# A nanobody meets a fungal C2 domain protein

Let's start with the surface our nanobody covers. It is a helical stretch rich in leucines, with a histidine among them, bordered by loops that carry acidic and basic side chains. It belongs to a C2 domain-containing protein from the Mortierellaceae, and our sequence may be just one domain of that protein.

Here is the target: MGEKSLHILARHANSLEDVETAGKNDPLVVVTLDLEDKPSWKKSSVKNNAGTNVEWDEVLVLDNYDHSRHHNLYVDVLDKEKTANAVIGYCTIPLHQVIDAGGQLKAKFDLYNKDGKEKGTISLTLTIVNTSESGDNHDNDGPESKGLSTNDQKHQDHIKSLVLKEHGADAAALLGVAGALFLAGSAMRSKPKKEKN

And here is the starting nanobody: QVQLVESGGGLVQAGGSLRLSCAASGSISSSDLVGWYRQAPGKQRELVAAILLDDITAYADSVKGRFTLSRDNAKNTVYLQMNSLKPEDTAVYYCNVRNRNSYWGQGTQVTVSS

The predicted pose of the binder on its target:
Amino acid sequence: MGEKSLHILARHANSLEDVETAGKNDPLVVVTLDLEDKPSWKKSSVKNNAGTNVEWDEVLVLDNYDHSRHHNLYVDVLDKEKTANAVIGYCTIPLHQVIDAGGQLKAKFDLYNKDGKEKGTISLTLTIVNTSESGDNHDNDGPESKGLSTNDQKHQDHIKSLVLKEHGADAAALLGVAGALFLAGSAMRSKPKKEKN
Amino acid sequence: QVQLVESGGGLVQAGGSLRLSCAASGSISSSDLVGWYRQAPGKQRELVAAILLDDITAYADSVKGRFTLSRDNAKNTVYLQMNSLKPEDTAVYYCNVRNRNSYWGQGTQVTVSS
Repeated sequence: MGEKSLHILARHANSLEDVETAGKNDPLVVVTLDLEDKPSWKKSSVKNNAGTNVEWDEVLVLDNYDHSRHHNLYVDVLDKEKTANAVIGYCTIPLHQVIDAGGQLKAKFDLYNKDGKEKGTISLTLTIVNTSESGDNHDNDGPESKGLSTNDQKHQDHIKSLVLKEHGADAAALLGVAGALFLAGSAMRSKPKKEKN
Repeated sequence: QVQLVESGGGLVQAGGSLRLSCAASGSISSSDLVGWYRQAPGKQRELVAAILLDDITAYADSVKGRFTLSRDNAKNTVYLQMNSLKPEDTAVYYCNVRNRNSYWGQGTQVTVSS
């Protein structure tokens, strides 16, 4: 009896929020079954200068999928930055849809921006795979359906932590936010530097 | 680009109250770090209050319990309610909005007479 994996073909995203003040977004996708287990997070490549429409066509594999424990797929679309990645959009995907579709769902999902408003879409093919099976098809030729996505509260809280990280460790110190979200690096700073225009 | 206009400053007696407003010419996201700073004569500009995501707030120790920051995202406006004012609160008060860039208003004078 083999364990199961969730395979995510990150096909493309469209009409993404533009989070750059100058230039174009450099989008990547991050997926996980467990927001608090960073080693379990899987990332696409970064598509430099793609802007608001991007194509990855990359398979991301989340091991140890367990239907009784894992009810949601968490999807972040981030803009690659030098210090901390900016949030372009996110969505929570209830995984019962994949089961209801017979173990593979080719769908387009609405994204939420960091203000919690709907903006843009991401097109994924989600496949539940027994790890003992080789050569599984990660896609199909069928039409893309409309998928169900939400902005689950646990996912919103995760996004808030990412937004805080976008502002940097000195902003976290200014706001009195510390702890595991910024790791030991934030705790090592002596004082915030004076901000200038 | 965002332009910020502070208002609501003036002369008030110690123990009095003022409400400062900061109106933005463009849209302010809840993900922008918005704050009030003040600068008294001969002193460096210091943080008074800041807010991120409508619910992560900070206050300078000298104003905690007396000042309240709030924001109205529909109006792109941030407020600073200042109660129990003291002469040491006399300063020019500046609104700041920070995303990738940092935007400042021109400031509004608050003068608290003893």

Every structure and every change in binding I describe is a prediction, and none has been measured. Residues are numbered straight along each chain, with no antibody numbering scheme. A script chooses the mutations, and each mutant is built on, and compared with, the best design so far, which I'll call the incumbent.

## Glycine in place of Ala50

We begin in the binder's CDR2 with glycine in place of Ala50, which just grazes the target's Leu174 and Leu175.

Versus the incumbent, this mutant is probably the weaker binder. It yields no trustworthy bound structure, so I can only suggest a reason: glycine removes a methyl group beside two leucines and may loosen the backbone.

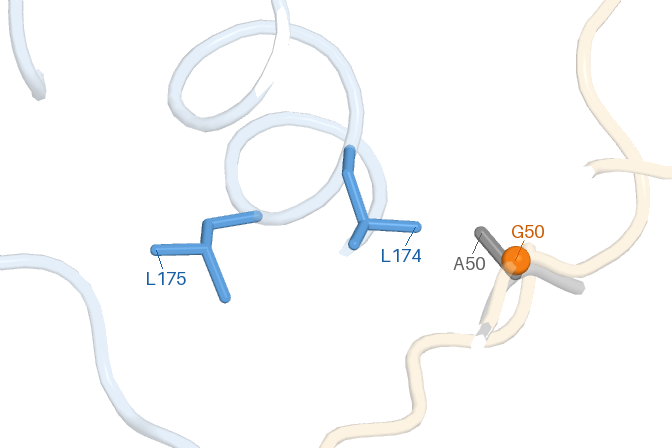
Glycine in place of Ala50 near Leu174 and Leu175, with the old side chain gray, the new one orange and target residues blue. Throughout, dashed lines are the polar contacts of just the one model drawn; a bond that most other predictions lack is treated as absent in the text.

## Asparagine in place of Asp55

Also in CDR2, we put asparagine in place of Asp55, which forms a salt bridge with the target's Lys160.

The binder is now predicted to bind less readily, and its placement is uncertain. Asparagine keeps the shape but drops the charge, so attraction to the lysine plausibly matters.

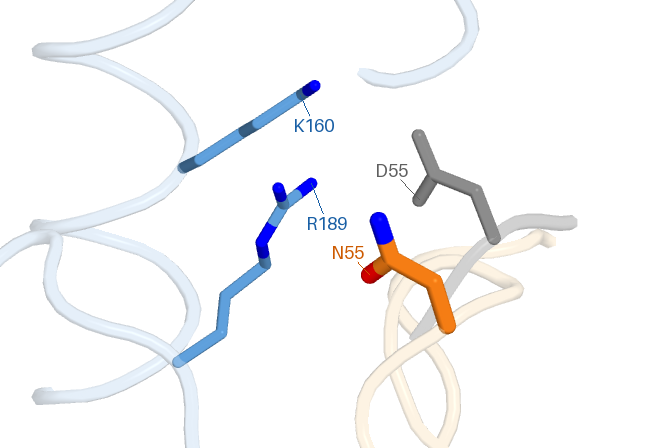
Asparagine in place of Asp55, with the target's Lys160 and Arg189.

## Glycine in place of Asn99

Over in CDR3, we try glycine in place of Asn99, which only brushes the target's His167.

My read is a probable loss in affinity, with no reliable pose to inspect. So faint a contact explains little, though glycine may make the loop too floppy.

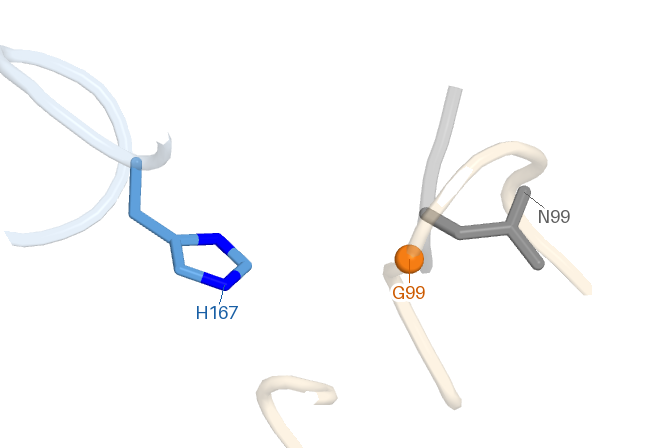
Glycine in place of Asn99, with the target's His167.

## Tyrosine in place of Arg100

Next door comes tyrosine in place of Arg100. On the target, this arginine hydrogen-bonds to the backbone of Val19, lies against Glu20 and Glu81, and forms salt bridges with both and with Asp79.

The computed call is weakened binding, and the model cannot place the mutant with confidence. I infer that this acidic cluster favors a positive charge, which tyrosine lacks.

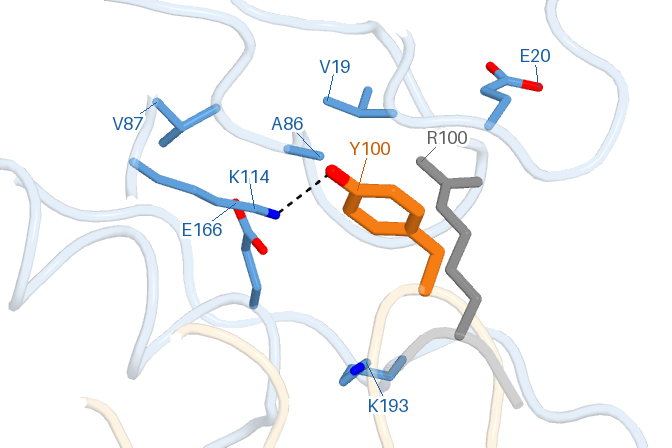
Tyrosine in place of Arg100, with target residues including Val19, Glu20, Ala86 and Lys114.

## Arginine in place of Ser102

Still in CDR3, we put arginine in place of Ser102, which has no lasting contact with the target.

With arginine, predicted binding comes out weaker than the incumbent's. There is no dependable pose, and the contacts offer no explanation.

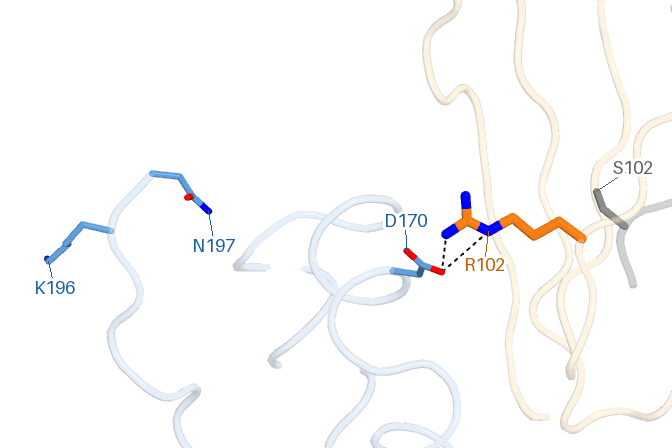
Arginine in place of Ser102, with the target's Asp170, Lys196 and Asn197.

## Methionine in place of Ser31

In CDR1 we try methionine in place of Ser31. The serine nestles against the target's Lys114 and Val163 and makes a backbone hydrogen bond with His167.

The predicted outcome is a loss of binding, again without a credible pose. Perhaps a long, nonpolar side chain cannot fit where the small serine sits.

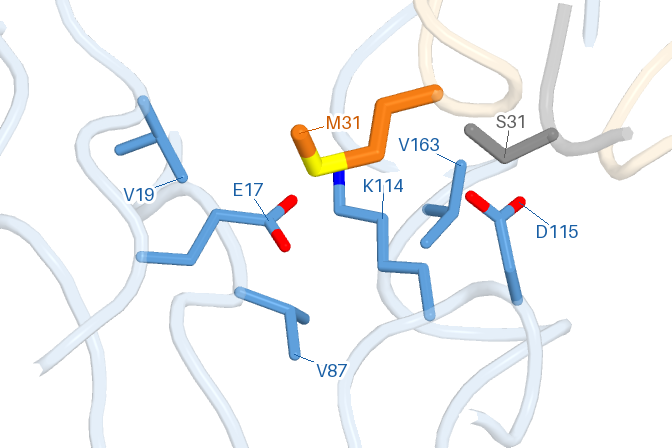
Methionine in place of Ser31, with target residues including Lys114, Asp115 and Val163.

## Tyrosine in place of Leu53

Back in CDR2, we put tyrosine in place of Leu53, which rests on the target's Lys160 and Val163.

Versus the incumbent, this is probably a far stronger binder, and it takes over. Tyrosine keeps both contacts and adds a hydrogen bond to the backbone of the target's Lys114. Nearby, the binder's Ser31 gains two kinds of hydrogen bond to Asp115, through backbone and side chain, while Ser30 loses its backbone one. The ring likely preserves the packing while its hydroxyl reaches a neighboring loop.

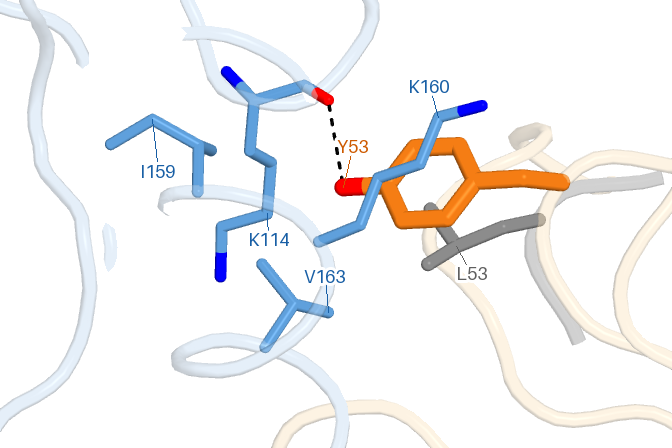
Tyrosine in place of Leu53, with the target's Lys114, Ile159, Lys160 and Val163.

## Tryptophan in place of Ile56

With Tyr53 aboard, we try tryptophan in place of Ile56, a CDR2 residue that at this point leans on the target's Lys160.

The binder is now expected to bind more readily, so we keep this mutation too. The pose shifts, and tryptophan spans Lys160, Leu164, Leu175 and Val177. The binder's Leu52 gains contact with Leu175, its Asp55 settles against Lys160, and its Ser30 recovers the backbone bond to Asp115. The broad ring presumably covers hydrophobic surface beyond isoleucine's reach.

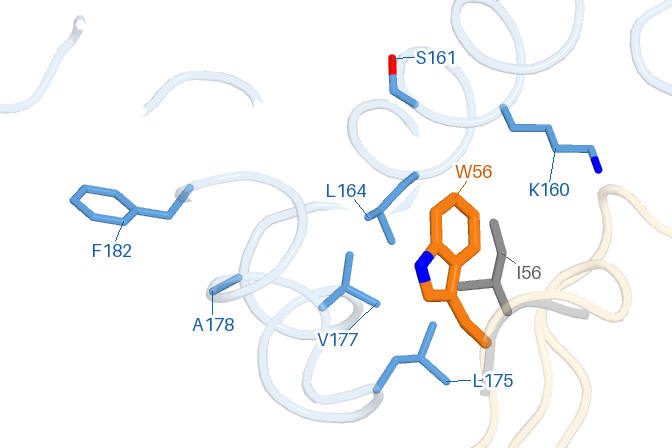
Tryptophan in place of Ile56, with target residues including Lys160, Leu164, Leu175 and Val177.

## Isoleucine in place of Ser31

Now we put isoleucine in place of Ser31, which currently touches the target's Lys114 and hydrogen-bonds to Asp115 and His167.

My read is probably a large loss in affinity. In a shifted pose, isoleucine makes only a backbone hydrogen bond with Lys114. The binder's Ser30 and Asp32 also engage that lysine, but Ser29, Ser30 and position 31 all lose their bonds to Asp115. Taken with methionine, this suggests the site suits a small polar residue.

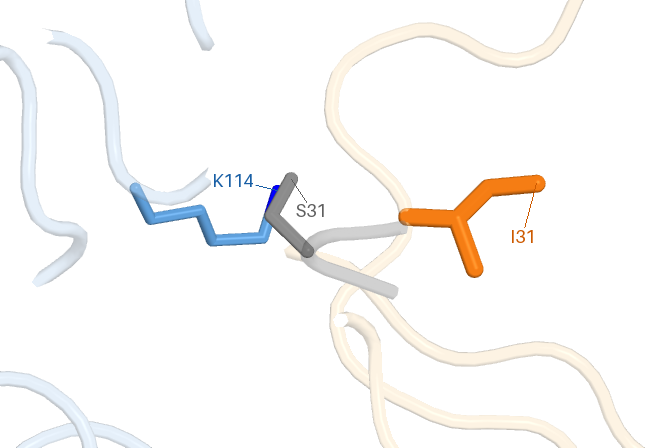
Isoleucine in place of Ser31 beside the target's Lys114, with the old binder laid onto the new pose.

## Asparagine in place of Ser29

Staying in CDR1, we try asparagine in place of Ser29, which hydrogen-bonds to the target's Asp115.

The computed call is improved binding, and this mutant becomes the incumbent. Asparagine lies against Asp115 without that hydrogen bond. Its larger side chain may fit more snugly, but the contacts don't really explain the gain.

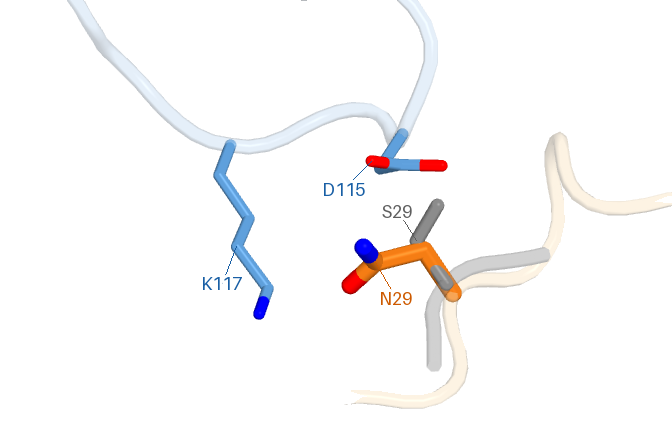
Asparagine in place of Ser29, with the target's Asp115 and Lys117.

## Leucine in place of Tyr53

Here we put leucine back in place of Tyr53, which contacts the target's Lys160 and Val163 and bonds to the backbone of Lys114.

With leucine, modelled binding comes out weaker than the incumbent's. The packing survives, but the hydrogen bond goes, the pose moves, and the binder's Arg100 loses its bond to Val19. Both directions of this swap thus point to the value of tyrosine's extra reach.

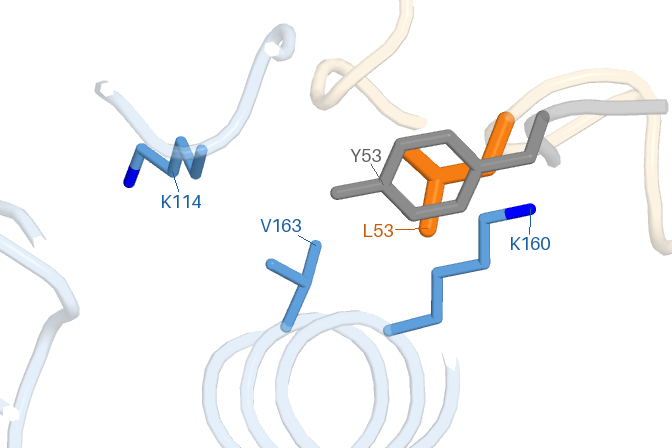
Leucine in place of Tyr53, with the target's Lys114, Lys160 and Val163.

## Leucine in place of Trp56

Next is leucine in place of Trp56, whose ring covers the target's Lys160, Leu164, Leu175 and Val177.

The predicted outcome is a loss of binding. Leucine merely skims Lys160, Leu174, Ala178 and Leu181. As the binder shifts, its Arg100 gains contacts with Val19 and Glu20, but its Leu33 leaves Leu175. Leucine, like isoleucine, seems too small for this patch.

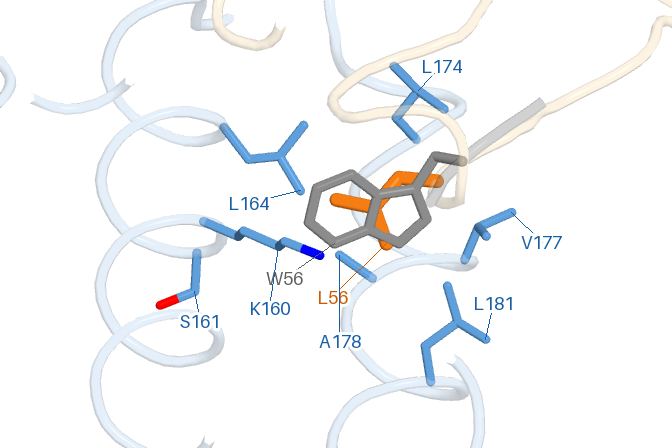
Leucine in place of Trp56, with target residues including Lys160, Leu164, Leu174 and Val177.

## Valine in place of Leu52

We now try valine in place of Leu52, the CDR2 residue that sits against the target's Leu164, His167 and Leu175.

Versus the incumbent, this is probably a far weaker binder. Valine reaches only Leu164. The pose changes, and although the binder's Arg100 gains contacts along Asp18 to Glu20, its Leu33 loses Ala171. Being one carbon shorter likely leaves a gap in the middle of the interface.

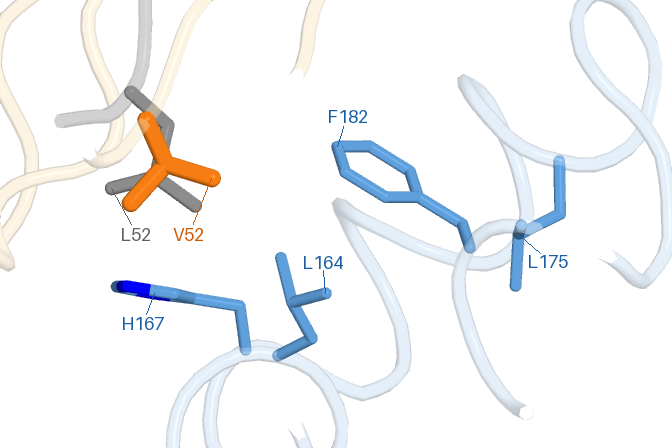
Valine in place of Leu52, with the target's Leu164, His167, Leu175 and Phe182.

## Proline in place of Asn101

In CDR3 we put proline in place of Asn101, which makes glancing contact with the target's Thr21.

The binder is now predicted to bind less readily. Proline sits more firmly on Thr21, yet the pose shifts and neighboring Arg100 loses its bond to Val19. Proline's rigid backbone may pull that arginine out of position.

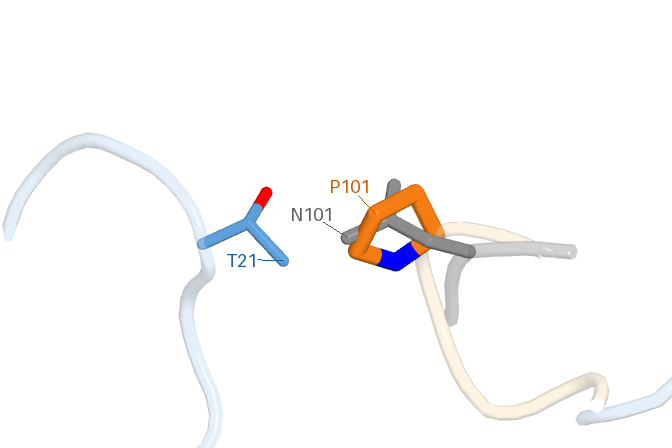
Proline in place of Asn101, with the target's Thr21.

## Glutamate in place of Asp54

In CDR2 we try glutamate in place of Asp54, which makes a backbone hydrogen bond with the target's Lys194.

My read is a probable loss in affinity. Glutamate holds no persistent contact, and in the altered pose the binder's Trp56 loses Leu175, though its Leu52 gains Val163. The charge is the same, so I suspect the extra length disturbs the loop.

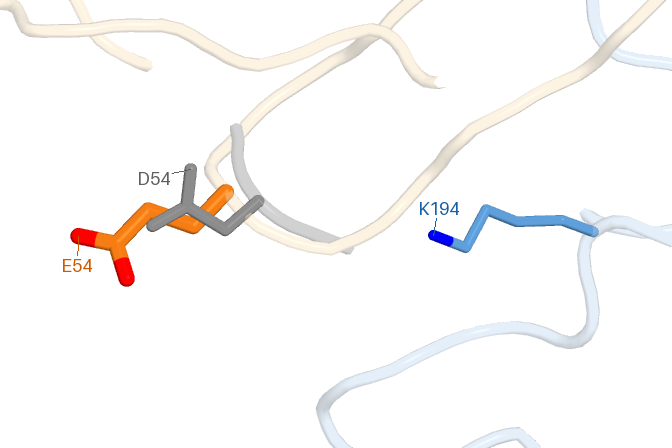
Glutamate in place of Asp54, with the target's Lys194.

## What this target wants

The best design carries Asn29, Tyr53 and Trp56. Its modelled interface is confident, and it is predicted to bind far better than the starting nanobody.

Here is its sequence: QVQLVESGGGLVQAGGSLRLSCAASGSINSSDLVGWYRQAPGKQRELVAAILYDDWTAYADSVKGRFTLSRDNAKNTVYLQMNSLKPEDTAVYYCNVRNRNSYWGQGTQVTVSS

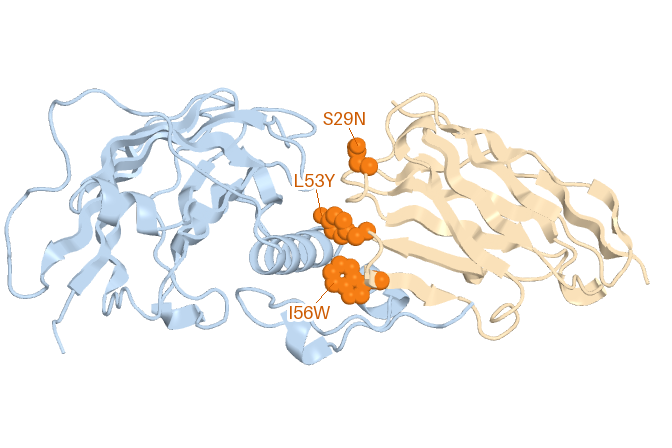
The final complex, with the target pale blue, the binder pale orange and the side chains that differ from the start as orange spheres.

The predictions favor a well-filled hydrophobic center. That means the binder's Leu52 against the target's Leu164, His167 and Leu175, a broad tryptophan at 56, and tyrosine at 53 bridging from the helix to the Lys114 backbone. The binder's Leu33, Leu47 and Ala58 add nonpolar contacts, though none is tested here.

Around that center, they favor matched polar partners: the binder's Asp55 for Lys160, Arg100 for the acidic patch around Glu81, and Ser31 and Asn29 beside Asp115, with the short aspartate kept at 54.

They argue against smaller side chains at binder positions 52, 53 and 56, bulky nonpolar ones at 31, and removing the charge at 55 or 100. Even at positions with little or no contact, they disfavor glycine at 50 or 99, proline at 101 and arginine at 102.